Designing a nanobody against a Flavobacteriaceae OB-fold protein

The target is an OB-fold nucleic acid binding domain-containing protein from Flavobacteriaceae, possibly one domain of a longer chain. Its site spans several strands and neighbouring loops, mixing nonpolar and charged side chains.

Target sequence: MEAKPEVYLNAETLISHFKNKDENFLEAEKIVSIEGTIKEINSLNNRMTILLEGGVDESACVICDMQTDQTKGLKKFKPKDTIRLKGVFKGFLKDAIFLNCVISQRKINE

Starting nanobody: QVQLQESGGGLVQPGGSLRLSCAASGTIFDSIYVGWYRQAPGKERELVASIFVFGRIQYAESVEGRFTISRDNVKNTLYLQMNSLKPEDTAMYYCRDLDTDSWGQGTQVTVSS

Numbering runs sequentially along each chain rather than following an antibody scheme. At the start, the binder's Tyr33 (CDR1) and Phe52 (CDR2) rest on the target's Ile97 and Ile63, while its Arg56, Glu64 and Arg96 pair with the target's Asp95, Lys94 and Glu29.

Every structure and effect reported here is a computer prediction, not a measurement. Each round makes substitutions in the parent sequence, the best design up to that point, and is compared with it.

1. Q: What does S31F/S50D/R96I do to the binder's predicted affinity? A: Lowers it, so the parent stays. Binder Ser31 in CDR1 and Ser50 in CDR2 only graze target Arg47 and Leu93, while Arg96 in CDR3 forms a salt bridge with target Glu29. Isoleucine cannot make that bridge, but the variant has no reliable pose, and none of the substitutions can be singled out.

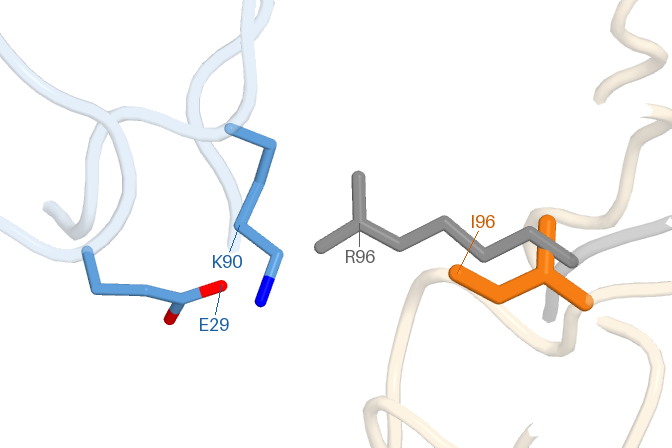
R96I near target Glu29 and Lys90, with the old side chain gray, the new one orange and target residues blue. Each close-up shows one of several predicted models, with close polar atoms joined by dashes; some don't hold up in repeat predictions, and the text doesn't count them.

2. Q: How would V53H/Y59S/D101N change the modelled interaction? A: It would strengthen it, and all three carry forward. Binder Val53 (CDR2) and Asp101 (CDR3) have no steady partners. Their replacements do: His53 lies against target Arg47 and hydrogen-bonds to Thr49 and Asp65, and Asn101 hydrogen-bonds to target Lys90. Binder position 59 skims target Leu93 and Lys94 either way. The new polar contacts plausibly help, though the credit belongs to the set.

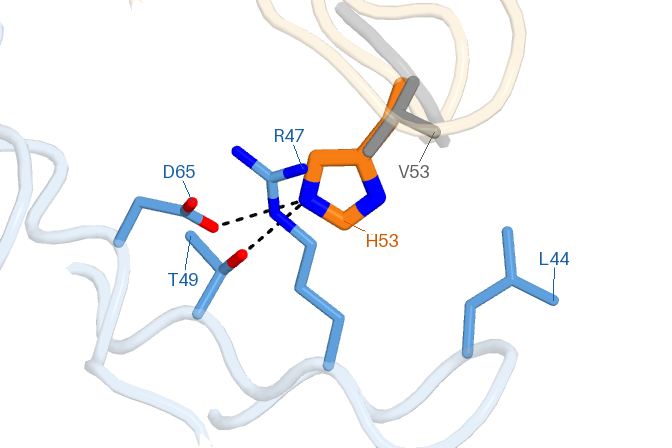
V53H with target Leu44, Arg47, Thr49 and Asp65.

3. Q: Does the D99Y variant lose or gain predicted affinity? A: Neither, and the parent is kept. Binder Asp99 in CDR3 pairs with target Arg47 but sits near the like-charged Asp65. Tyrosine gives up both attraction and repulsion, instead touching target Leu99 and hydrogen-bonding to Asn100, while binder His53 leaves target Arg47. The gains and losses seem to cancel.

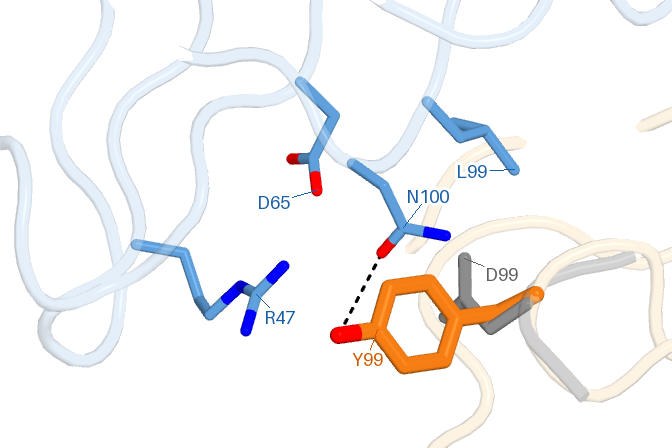
D99Y with target Arg47, Asp65, Leu99 and Asn100.

4. Q: How does I32P stack up against the parent sequence on predicted binding? A: Ahead of it, so Pro32 is adopted. In the parent, this CDR1 isoleucine only brushes target Arg47; proline nestles against Arg47, Asp65 and Leu99. Binder Arg96 also no longer sits close to the like-charged target Lys90. Proline's compact ring probably fits this spot better and may steady the loop.

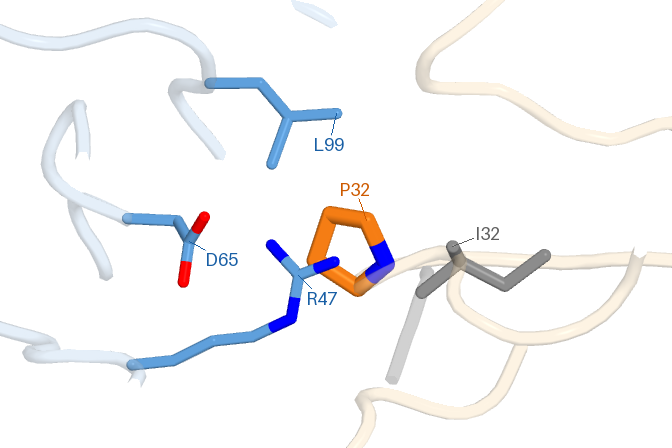
I32P with target Arg47, Asp65 and Leu99.

5. Q: Any predicted binding penalty or bonus from Y33F/S50I/S59F? A: A large penalty, and the parent stays. Binder Tyr33 lies on target Lys90, Ile97 and Leu99, whereas Phe33 ends up against Arg47 and Asp65. Binder Ile50 packs against target Leu93, which Phe59 hardly reaches, and binder Arg96 loses its bridge to target Glu29. The shift suggests a disturbed docking arrangement, but any of the three could cause it.

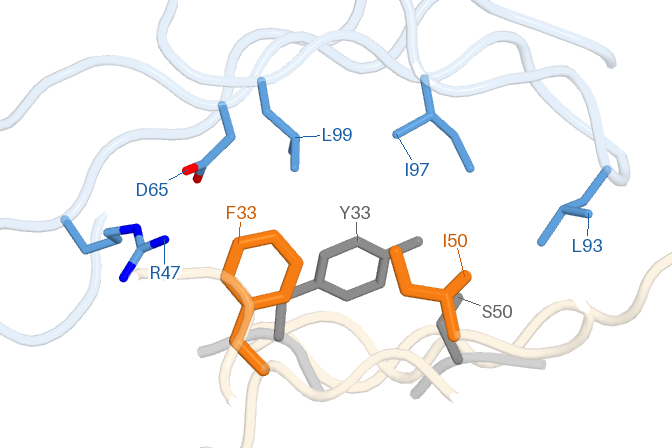
Y33F and S50I with target Arg47, Asp65, Leu93, Ile97 and Leu99, the old binder superimposed on the new pose.

6. Q: What does Y33H do to predicted affinity? A: Lowers it sharply, so Tyr33 remains. The tyrosine spans target Lys90, Ile97 and Leu99; with histidine, no dependable pose emerges. A smaller, more polar ring probably covers those nonpolar side chains and the lysine's hydrocarbon stem poorly.

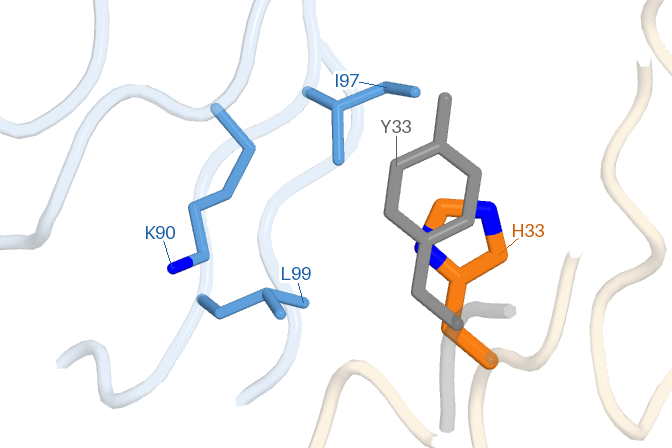
Y33H with target Lys90, Ile97 and Leu99.

7. Q: How would S31D/F52Y change the modelled interaction? A: It would weaken it greatly, and neither is kept. Binder position 31 loses its light touch on target Arg47. Binder Phe52 contacts target Ile63, Asp65, Ile97 and Leu99, but tyrosine retains only Ile63, and binder Asn101 loses its hydrogen bond to target Lys90. The added hydroxyl may sit badly in this mostly nonpolar patch, although Asp31 could share the blame.

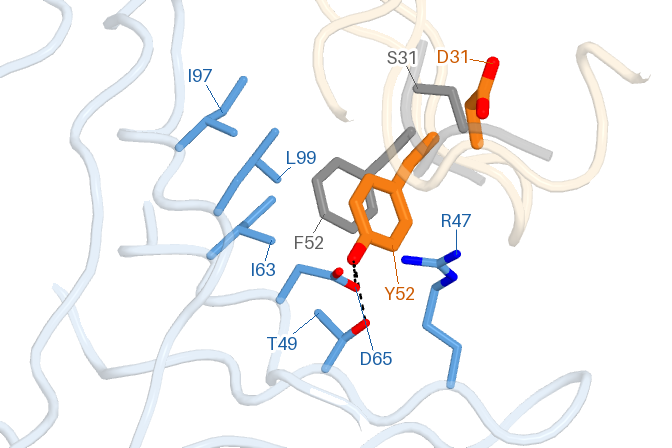
F52Y and S31D with target Arg47, Thr49, Ile63, Asp65, Ile97 and Leu99.

8. Q: Could you tell me whether F52A loses or gains predicted affinity? A: It loses a great deal, so the parent stands. Alanine keeps none of the phenylalanine's steady contacts. Binder Tyr33 picks up target Ile63, while binder Gln58 loses a hydrogen bond to target Asp95. A methyl group is apparently too small to cover the patch around target Ile63 and Ile97.

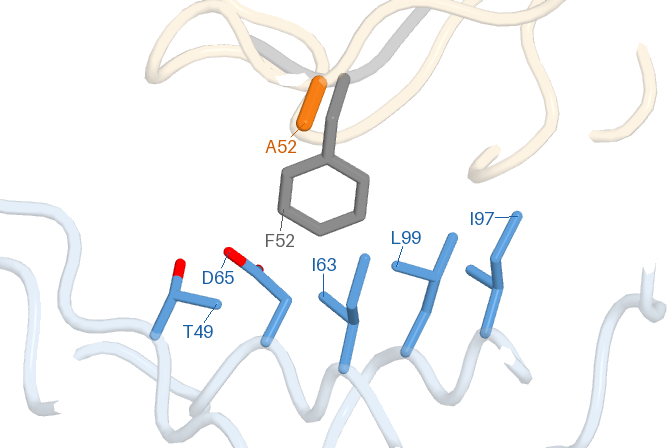
F52A with target Thr49, Ile63, Asp65, Ile97 and Leu99.

9. Q: How does Q58R compare with the parent sequence on predicted binding? A: It comes out ahead and is carried forward. Binder Gln58 in CDR2 lies along target Leu93, Lys94 and Asp95, hydrogen-bonding to the last two. Arginine stays against Leu93 and Lys94, forms a salt bridge with Asp95 and reaches the backbone of target Ser59, as binder Arg56 now does too. Its length and charge likely suit this acidic spot, and the gain comes despite binder Arg96 losing its bridge to target Glu29.

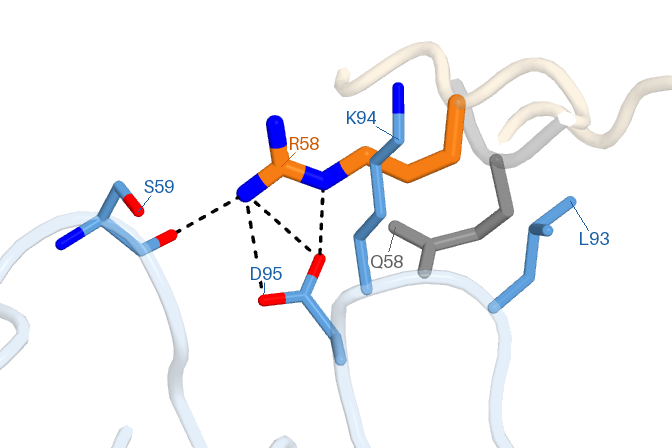
Q58R with target Ser59, Leu93, Lys94 and Asp95.

10. Q: Any predicted binding penalty or bonus from Y33S? A: A heavy penalty, so Tyr33 is retained. Tyrosine here rests on target Lys90 and Ile97, while serine makes no steady contact. Binder Phe52 also slips off target Thr49, Asp65 and Leu99, suggesting that the tyrosine both covers the target and helps seat other binder residues.

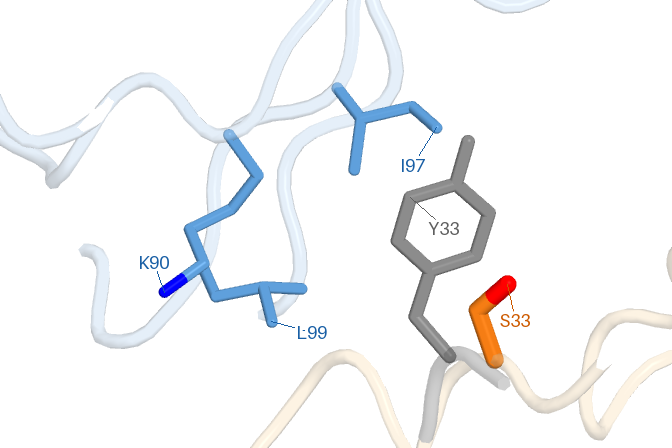
Y33S with target Lys90, Ile97 and Leu99.

11. Q: What does P32Y do to predicted affinity? A: Lowers it substantially, and Pro32 stays. Proline touches target Arg47 and Leu99, but tyrosine keeps only Arg47. Binder Tyr33 loses target Lys90, and binder Phe52 loses target Asp65 and Leu99. The bulky ring, or the loss of proline's rigidity, probably unsettles the surrounding packing.

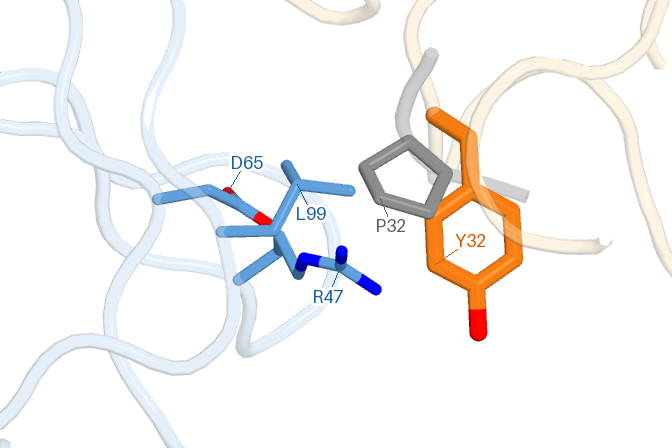
P32Y with target Arg47, Asp65 and Leu99.

12. Q: How would F52D/L98I change the modelled interaction? A: It would weaken it severely, leaving the parent in place. Binder Phe52 covers target Thr49, Ile63, Asp65, Ile97 and Leu99, and the backbone of binder Leu98 in CDR3 hydrogen-bonds to target Lys90. The variant yields no trustworthy pose. Placing a negative charge among nonpolar residues and beside target Asp65 is the likelier problem, but Ile98 is not tested separately.

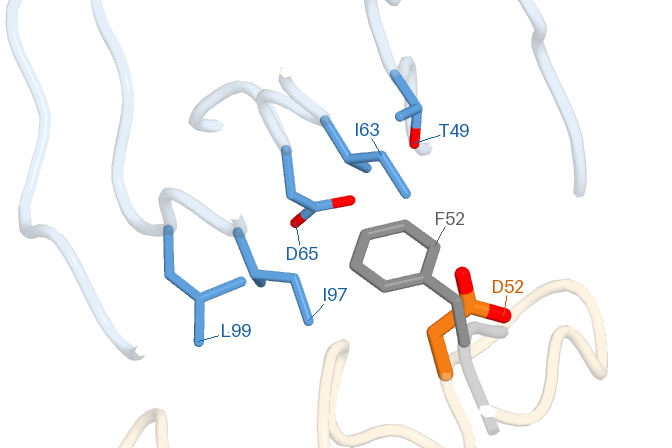
F52D with target Thr49, Ile63, Asp65, Ile97 and Leu99.

13. Q: Does S50N/S59G/N101Q lose or gain predicted affinity relative to the parent sequence? A: It loses heavily and is dropped. Binder position 50 still grazes target Leu93, and position 59 keeps its backbone hydrogen bond to target Lys94. Binder Asn101 hydrogen-bonds to target Glu29 and Lys90, whereas the longer glutamine merely brushes Lys90. Binder Tyr33 and Phe52 shed contacts too. The lost hydrogen bonds may matter, though the three effects cannot be separated.

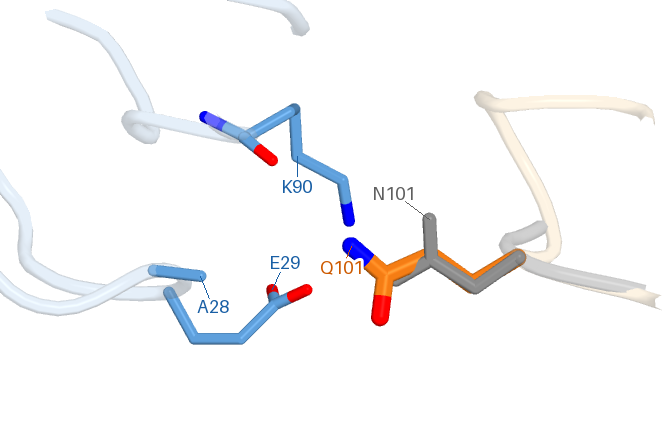
N101Q with target Ala28, Glu29 and Lys90, the old binder superimposed on the new pose.

14. Q: How does R56I stack up against the parent sequence on predicted binding? A: Far behind, so Arg56 stays. This CDR2 arginine lies on target Ile63, bridges to Asp95 and hydrogen-bonds to the backbone of target Ser59. Isoleucine manages only a glancing contact with target Leu51. It lacks the reach, charge and hydrogen-bond donors that this position appears to need.

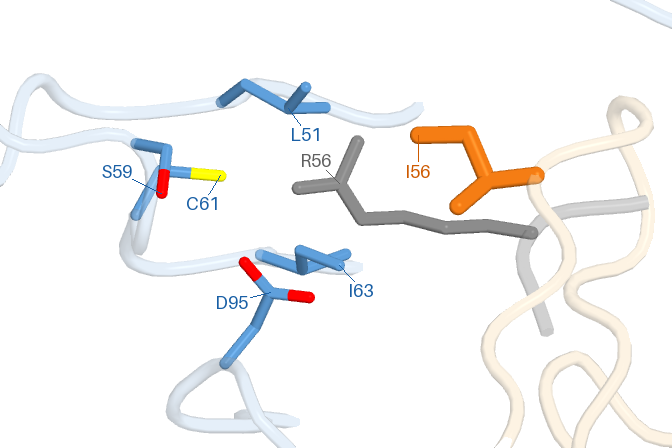
R56I with target Leu51, Ser59, Cys61, Ile63 and Asp95.

15. Q: Any predicted binding penalty or bonus from F52L/L98F? A: A bonus, and both carry forward. Binder Leu52 keeps target Ile63 and Ile97 but gives up the phenylalanine's contacts with Thr49, Asp65 and Leu99. Binder Phe98 preserves the backbone hydrogen bond to target Lys90. Elsewhere, binder Pro32 gains target Asp65 and binder Arg96 regains Glu29 on the target, while binder Tyr33 and Phe54 lose some packing. The contacts do not clearly explain the gain or say which substitution earns it.

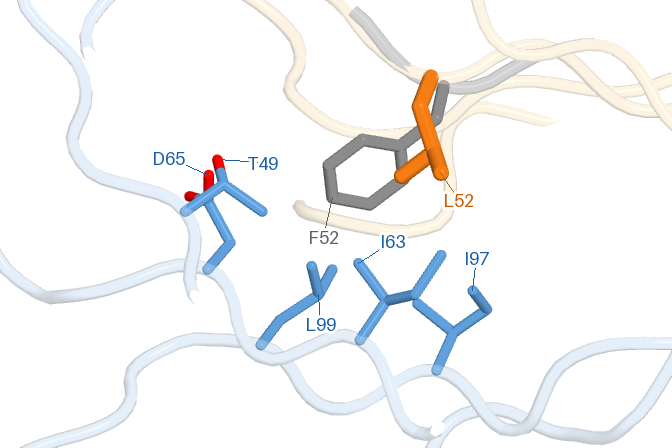
F52L with target Thr49, Ile63, Asp65, Ile97 and Leu99.

16. Q: What does H53V/R58H do to predicted affinity? A: Lowers it, so the parent holds. Binder Val53 still touches target Arg47 but lacks the histidine's hydrogen bonds to Asn45 and Thr49. Binder His58 keeps the packing on target Leu93, Lys94 and Asp95, but its link to Asp95 is a hydrogen bond instead of a salt bridge. Both it and binder Arg56 lose the backbone of target Ser59. Either polar loss could account for the decline.

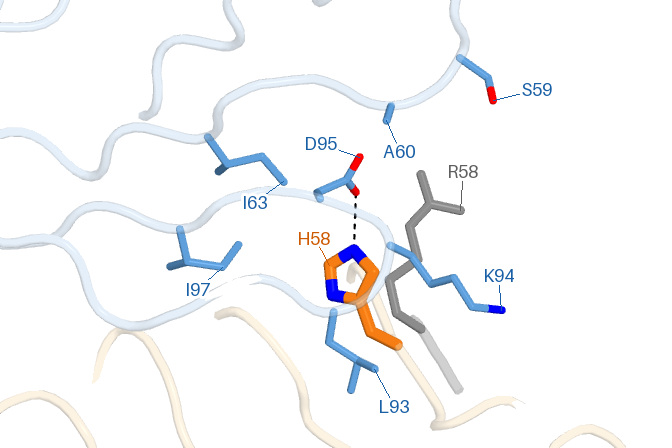
R58H with target Ser59, Ala60, Ile63, Leu93, Lys94, Asp95 and Ile97.

The best design overall comes from round 15 and carries I32P/F52L/V53H/Q58R/Y59S/L98F/D101N. Its interface is modelled with confidence, and its predicted binding is far better than that of the starting nanobody.

Final nanobody: QVQLQESGGGLVQPGGSLRLSCAASGTIFDSPYVGWYRQAPGKERELVASILHFGRIRSAESVEGRFTISRDNVKNTLYLQMNSLKPEDTAMYYCRDFDTNSWGQGTQVTVSS

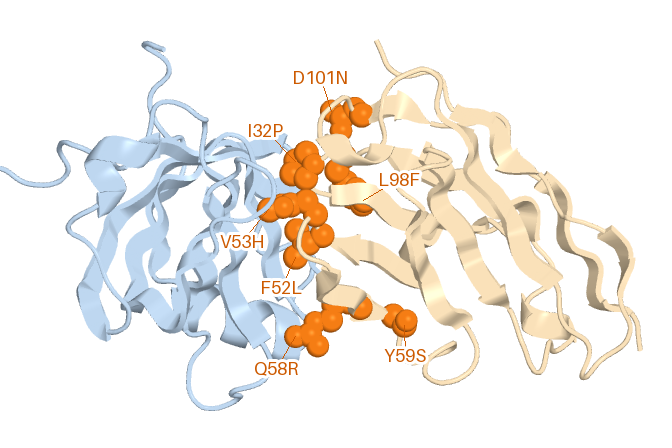
The whole final complex, with the target pale blue, the binder pale orange and side chains that differ from the start as orange spheres.

The predictions favor a binder that covers the target's nonpolar Ile63, Ile97 and Leu99 with a compact proline at 32, tyrosine at 33 and a sizeable nonpolar side chain at 52, either phenylalanine or, alongside Phe98, leucine. They also favor arginines at binder positions 56 and 58, both reaching target Asp95 and the backbone of target Ser59. With less direct evidence, they support hydrogen-bonding residues around this core: binder His53 facing target Asn45 and Thr49, and binder Asn101 facing target Lys90.

The clearest things to avoid, by these predictions, are histidine or serine at binder position 33, tyrosine at 32, alanine at 52 and isoleucine at 56. Tyrosine or aspartate at 52 and phenylalanine at 33 also look unfavorable, though each appears only alongside other substitutions.